Designing a minibinder against methylmalonyl-CoA epimerase

The target is methylmalonyl-CoA epimerase from Actinomycetota, and the binder is a helical protein of 74 residues. Every structure and binding outcome here is a computed prediction, and none has been measured.

Target sequence: MNIRRVNHLGIVVHDLDKAMRSFTDNLGLELDHIERYGDELDIAFLPCGETLVELIKPLTDRGFNAHYLRQQGPGIQHVAFEVDDLEAALEELAARGVEPMGDAPMPGAGGTRIAFLDPKAFGGILVELCEQIS

Starting design: MEFETLDELKSAIRSSISSSSPSELRRLSSSLVSYIRRFARRQRESGDGIDDDDNEDLIYLHMEIYYRILPQER

The two are predicted to dock like this:
Amino acid sequence: MNIRRVNHLGIVVHDLDKAMRSFTDNLGLELDHIERYGDELDIAFLPCGETLVELIKPLTDRGFNAHYLRQQGPGIQHVAFEVDDLEAALEELAARGVEPMGDAPMPGAGGTRIAFLDPKAFGGILVELCEQIS
Amino acid sequence: MEFETLDELKSAIRSSISSSSPSELRRLSSSLVSYIRRFARRQRESGDGIDDDDNEDLIYLHMEIYYRILPQER
Repeated sequence: MNIRRVNHLGIVVHDLDKAMRSFTDNLGLELDHIERYGDELDIAFLPCGETLVELIKPLTDRGFNAHYLRQQGPGIQHVAFEVDDLEAALEELAARGVEPMGDAPMPGAGGTRIAFLDPKAFGGILVELCEQIS
Repeated sequence: MEFETLDELKSAIRSSISSSSPSELRRLSSSLVSYIRRFARRQRESGDGIDDDDNEDLIYLHMEIYYRILPQER
């Protein structure tokens, strides 16, 4: 597979407005937009070079982002690497014994298709692969 | 064992996690992860796949299994 770049860091937060102001006021990043992902998340996209800082606010008590926030507090929850062909990448990973979690591929924010990889393969680090659709 | 609903799967996996020592869970982990994957496959094959909320719950169950066994790999 070919890794194009680090697409984003997924950072889970309690208060999206406060987090956005922290990054814009203190680091000079600019908000690109906010996306509602399903009924589950509000996601703020803050570009930084070729990489996005994604601030993620869970809207419900369900799902791994809400559980992470409740158990770990705010933090960098995952890193996403961009690939050209997600299915081909997943096939190569399967040959190496690395499997995705849940039902993958799945829709991602920002017009992507994504897969979260079994953290066993990365020493507990949650890795996402994403493919930009457009 | 095949689960018909997500709630049945969640209950069974969480029961296994709570009733097992880390050593027992390590031995069961690939079976438990396999159940999660088979459930996801059946849901995909039966229709529109898994709703996004439910898929995030499946991902969390997988992560919960992993984090209970990681320090015991040695």

The starting design meets the target mainly through its third helix. Binder residues Ile59 and Met63 rest on the target's Phe64 and Met101, while binder Tyr60, His62 and Tyr66 form hydrogen bonds nearby. Binder Asp54 and Asp57 pair with target Arg62, and Arg44, on the second helix, pairs with target Asp103. Each variant is compared with the working design, the best one so far.

Variant 1. Under Y60S and H62V, predicted binding is much worse. Binder Tyr60 lies against target Phe64 and His67 and hydrogen-bonds to Gln71, while binder His62 touches target Met101 and hydrogen-bonds to Asp118. Serine is probably too short to do the first job, and valine cannot make the second bond. The variant has no reliable placement, and either edit could be responsible.

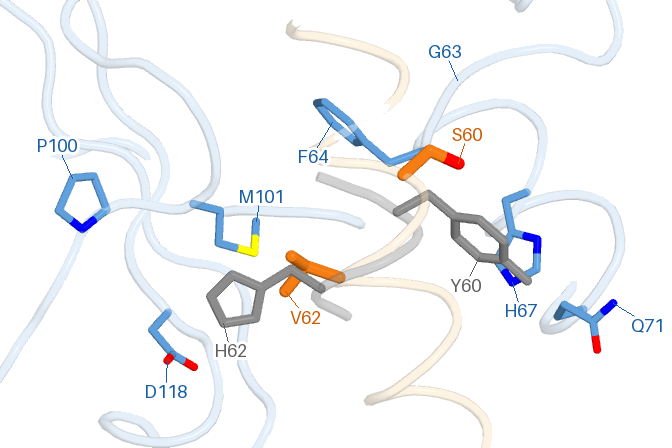
Y60S and H62V near target Phe64, His67, Gln71 and Asp118, with old side chains gray, new ones orange and target residues blue. Each close-up shows one of several predicted models, with close polar atoms joined by dashes; the text counts only contacts that most of the models share.

Variant 2. R44T with I59A and M63I, assessed against the target, gives a loss in predicted affinity. Threonine cannot keep binder Arg44's salt bridge to target Asp103, and the other edits shorten the side chains covering target Phe64 and Met101. No trustworthy complex emerges, so these explanations are inferences.

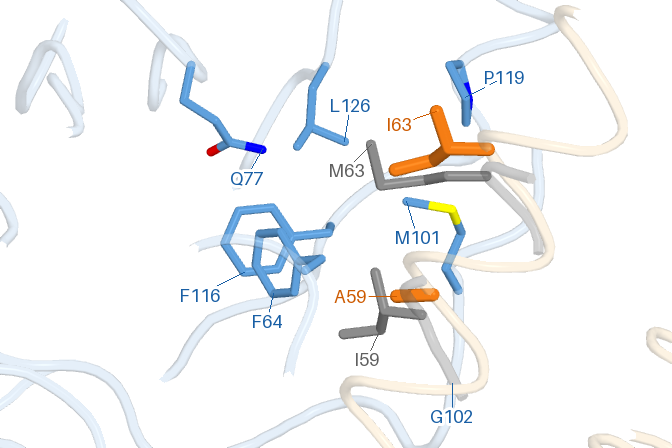
M63I and I59A, overlaid on the earlier design's pose, near target Phe64, Met101 and Leu126.

Variant 3. The way I read the prediction, E56M with M63L is a gain for binding. Binder Glu56 sits close to the like charge of target Glu40. Methionine removes that charge, keeps the contact with target Phe64 and also lies against Tyr37, Glu40 and Leu41. Binder Leu63 stays on target Phe64 and Met101, exchanging Leu126 for Pro119. Relief of repulsion and broader packing are plausible causes, though neither edit is tested alone. Both enter the working design.

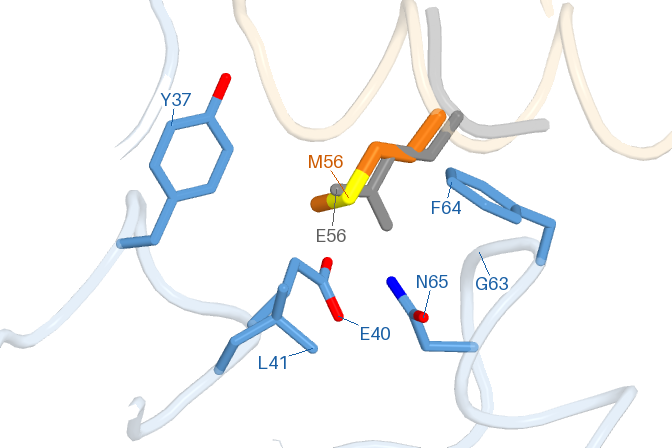
E56M among target Tyr37, Glu40, Leu41 and Phe64.

Variant 4. If the binder is edited by D52E and L63V, it is expected to bind about as strongly. The longer Glu52 adds target Met106 to its contacts with Tyr37 and Pro107. The smaller Val63 keeps target Met101 but loses Phe64 and Pro119, and binder Met56 slips off target Leu41. The effects may cancel, or both may be small. Neither edit is kept.

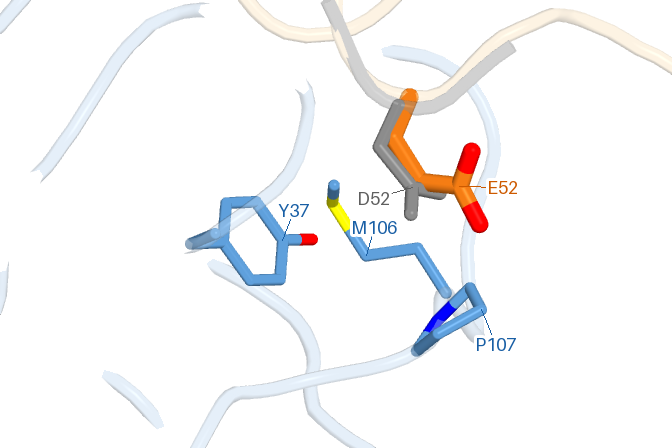
D52E beside target Tyr37, Met106 and Pro107.

Variant 5. The complex with the N55M variant is predicted to be far weaker than that of the working design. Binder Asn55 hydrogen-bonds to the backbone of target Asp103 and touches Met106. Methionine has no amide to make that bond, and the variant finds no dependable position. Since this edit comes alone, it suggests that the polar link is an important anchor.

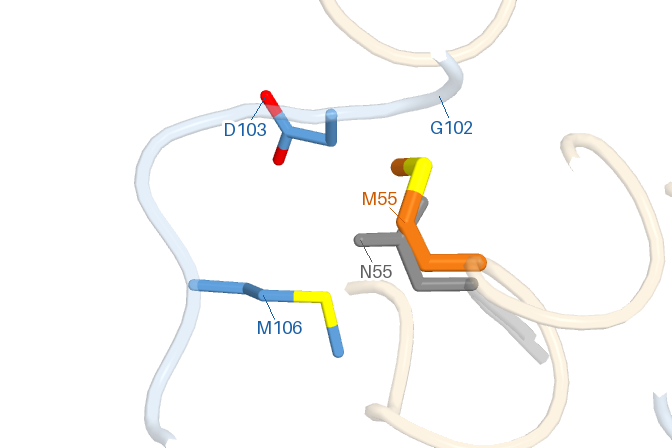
N55M, overlaid on the earlier design's pose, near target Gly102, Asp103 and Met106.

Variant 6. Under I59D and L63D, modelled binding is far worse. Both original side chains cover target Phe64 and Met101. Aspartates here would have to give up water to sit against a nonpolar surface, a likely reason why no convincing complex forms.

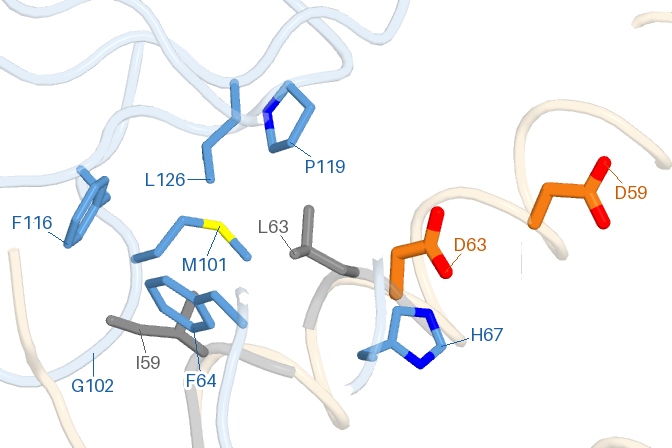
I59D and L63D facing target Phe64, Met101 and Pro119.

Variant 7. R44F with L63K gives a large loss in computed affinity. Phenylalanine cannot replace binder Arg44's salt bridge to target Asp103, and lysine brings a charge to where leucine meets target Phe64, Met101 and Pro119. The placement becomes uncertain, and the two costs cannot be separated.

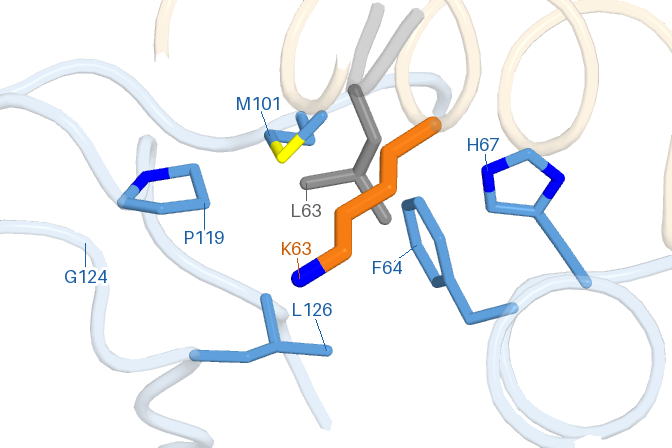
L63K near target Phe64, Met101 and Pro119.

Variant 8. As I read it, I59M is a predicted loss for binding. Binder Met59 keeps target Met101 and reaches Met106 and Phe116, but lets go of Phe64. Binder Met56 also loses target Phe64, and binder Asp52 leaves target Tyr37. Both side chains are hydrophobic, so shape seems to matter: isoleucine may seat the helix better against the target's phenylalanine. Ile59 stays.

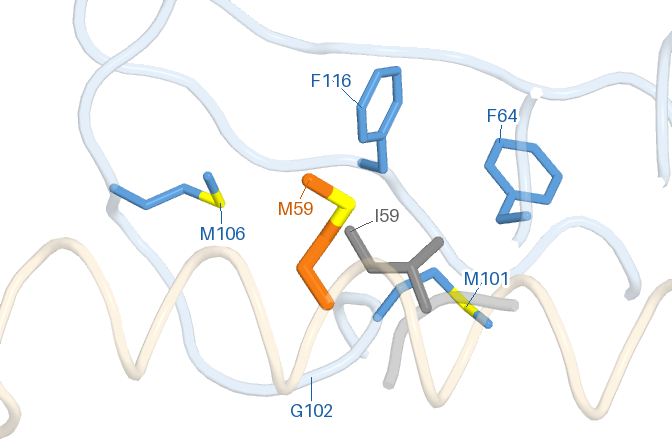
I59M among target Phe64, Met101, Met106 and Phe116.

Variant 9. Edited by Y60E and Y67R, the binder is expected to bind more strongly. Binder Glu60 gives up the tyrosine's hydrogen bond to target Gln71, but keeps Phe64, touches Gly63 and hydrogen-bonds to His67. Binder Tyr67 by now only grazes target Gly124, whereas Arg67 also hydrogen-bonds to target His67. These bonds plausibly outweigh binder Met56's lost contact with target Leu41, and position 60 evidently need not be aromatic. Both edits are carried forward.

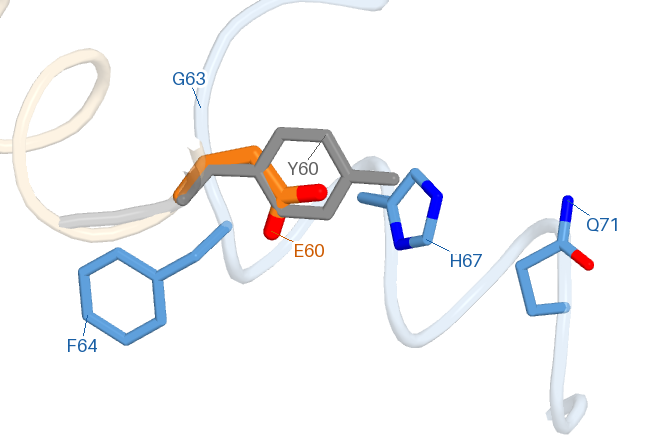
Y60E beside target Gly63, Phe64, His67 and Gln71.

Variant 10. The complex with the D54R and I59V variant is modelled as much weaker. Binder Asp54 forms a salt bridge with target Arg62, and arginine would turn that attraction into repulsion. Valine offers less surface than isoleucine to target Phe64 and Met101. Either may contribute, and no reliable structure is available to decide.

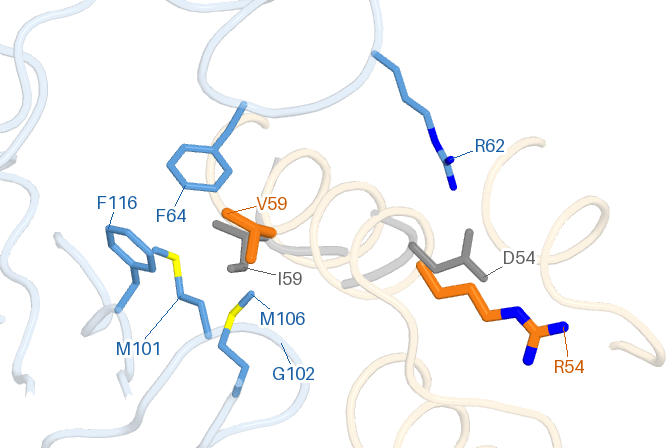
D54R and I59V, overlaid on the earlier design's pose, near target Arg62, Phe64 and Met101.

Variant 11. Under I59Y and Y66E, predicted binding is much worse. A tyrosine ring may crowd the space that binder Ile59 fills. Glutamate, meanwhile, removes the Tyr66 ring that lies along target Pro119 and Lys120 and the hydroxyl that bonds to the Gly124 backbone. The variant does not settle into a credible position.

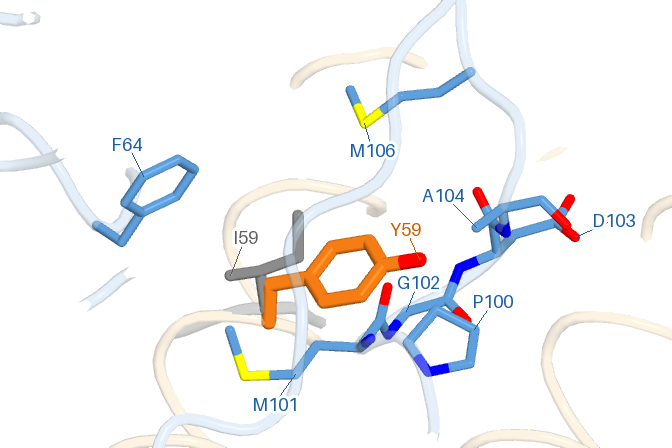
I59Y, overlaid on the earlier design's pose, near target Phe64, Met101 and Met106.

Variant 12. H62N brings a large loss in predicted affinity. Binder His62 both rests on target Met101 and hydrogen-bonds to Asp118. Asparagine can donate a hydrogen bond, but it is shorter and has no ring, and the placement becomes unreliable. With valine also present in a much weaker variant, the histidine's reach and shape seem to matter along with its polarity.

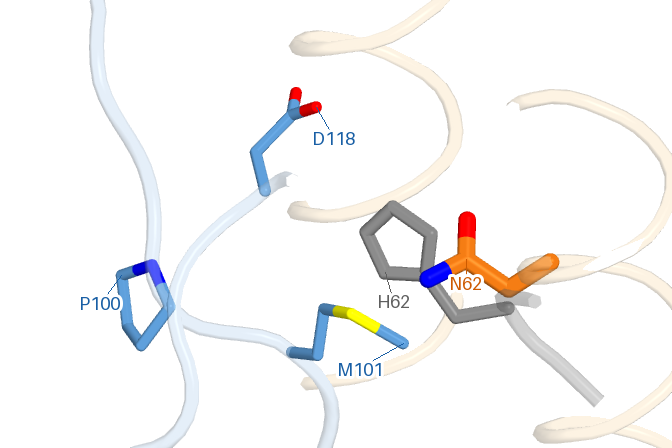
H62N near target Pro100, Met101 and Asp118.

Variant 13. To my eye, D57N is a loss for computed binding. Binder Asn57 keeps the hydrogen bond to the target Gly63 backbone but loses the salt bridge to Arg62. Other contacts shift too: binder Arg37 gains a salt bridge to target Asp118, while binder Ala40 leaves target Asp103. Because the side chain hardly changes size, the missing charge is the likely cause. Asp57 stays.

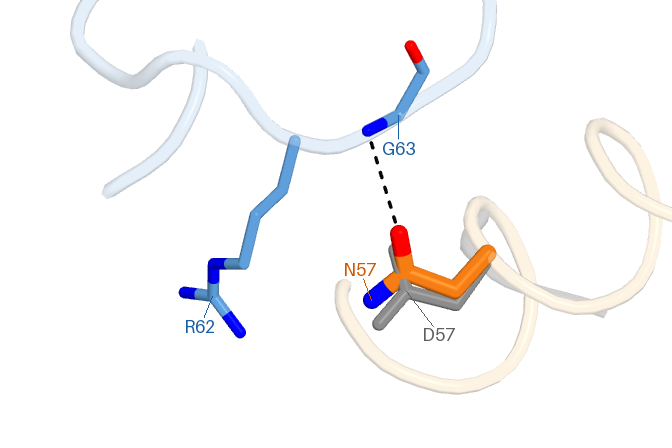
D57N beside target Arg62 and Gly63.

Variant 14. With D53A and M56Q, the binder is expected to bind far less strongly. Alanine removes binder Asp53's repulsion with target Asp39 and Glu40, but also its hydrogen bond to the Asp39 backbone. Glutamine puts a polar tip where binder Met56 meets target Tyr37, Glu40 and Phe64. No dependable complex is found, so the blame cannot be divided.

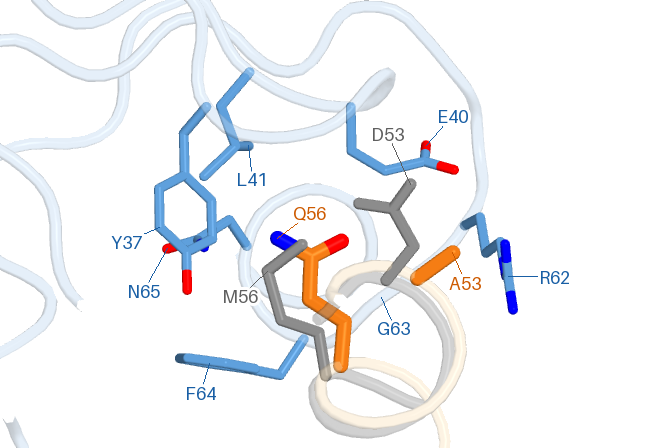
D53A and M56Q, overlaid on the earlier design's pose, near target Tyr37, Glu40 and Phe64.

Variant 15. The complex with the S29E, A40I and D53S variant is predicted to be tighter. Binder Ser29 has no steady partner, whereas Glu29 forms a salt bridge with target Lys120, despite lying near the acidic Asp118. Binder Ile40 covers target Gly102 as well as Asp103. Binder Ser53 replaces repulsion from target Glu40 with a hydrogen bond to it, and makes a backbone hydrogen bond with Arg62. Each change could help, and all three join the working design.

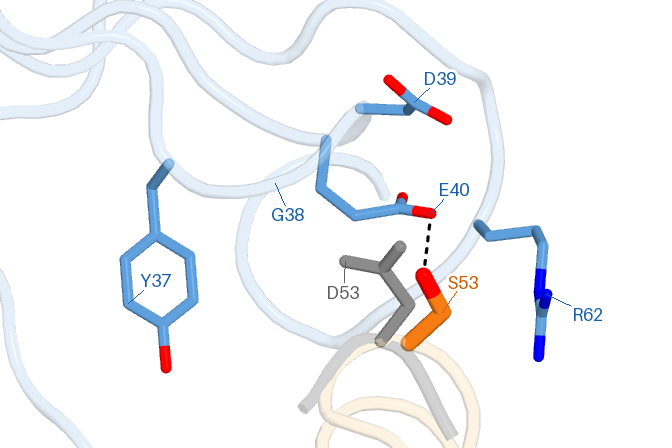
D53S near target Asp39, Glu40 and Arg62.

Variant 16. Under R37H, S53T and D57N, modelled binding is worse. Binder His37 loses the arginine's contact with target Glu99 and only brushes Pro100. Binder Thr53 still bonds to target Glu40 but no longer to Arg62, and the salt bridges from binder positions 54 and 57 to that arginine disappear. D57N is already unfavorable alone, so the other edits need not be harmful. None is kept.

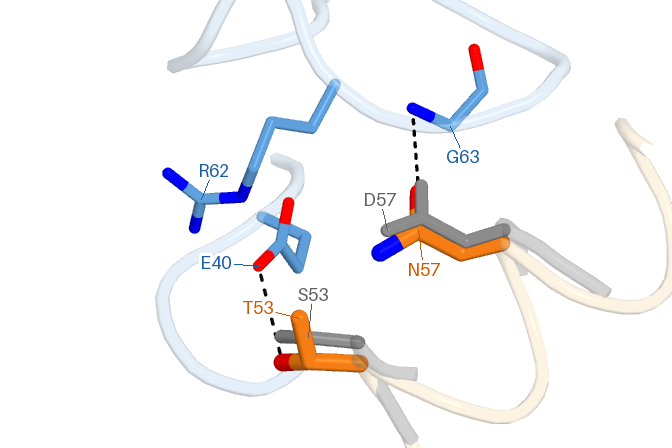
S53T and D57N near target Glu40, Arg62 and Gly63.

Variant 17. D52I yields a gain in predicted affinity. Binder Ile52 keeps the contact with target Tyr37 and loses Pro107, while binder Asp57 settles against target Arg62. The contacts alone do not explain the gain well. A nonpolar side chain may suit the tyrosine ring better than aspartate or glutamate does. The edit is kept.

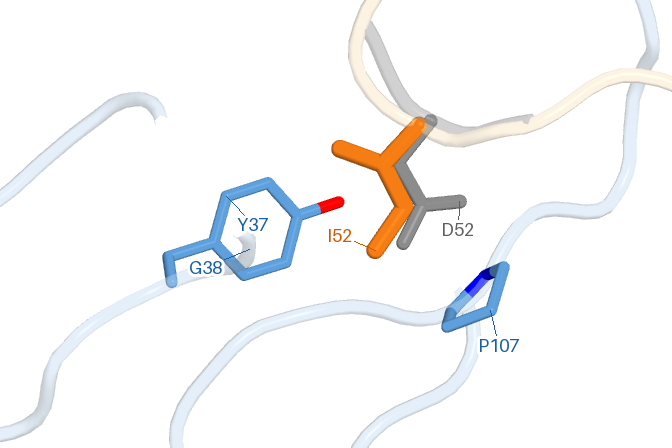
D52I near target Tyr37, Gly38 and Pro107.

Variant 17 is the best design overall, with a confidently modelled interface and far better predicted binding than the start. It carries S29E, A40I, D52I, D53S, E56M, Y60E, M63L and Y67R.

Final design: MEFETLDELKSAIRSSISSSSPSELRRLESSLVSYIRRFIRRQRESGDGIDISDNMDLIELHLEIYRRILPQER

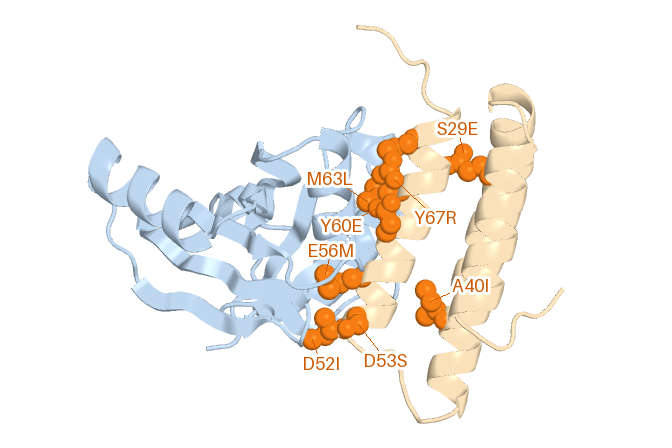
The final complex, with the target pale blue, the binder pale orange and side chains that differ from the start as orange spheres.

The predictions favor a hydrophobic face on the third helix, with binder Met56, Ile59 and Leu63 covering the patch formed by target Phe64 and Met101, and Ile52 against target Tyr37. Position 59 looks especially sensitive to shape, while position 63 may allow some choice among nonpolar residues.

Around this face, they favor precisely matched polar groups. The best-supported are binder Asn55 for the target Asp103 backbone, His62 for target Asp118 and Asp57 for target Arg62. Evidence from combined edits also supports binder Asp54 for target Arg62, Arg44 for Asp103, Ser53 for Glu40, Glu29 for Lys120, Tyr66 for Gly124, and Glu60 with Arg67 for His67. The predictions argue against putting charges on the hydrophobic patch, crowding acids beside target Glu40, or giving up the salt bridges to target Arg62.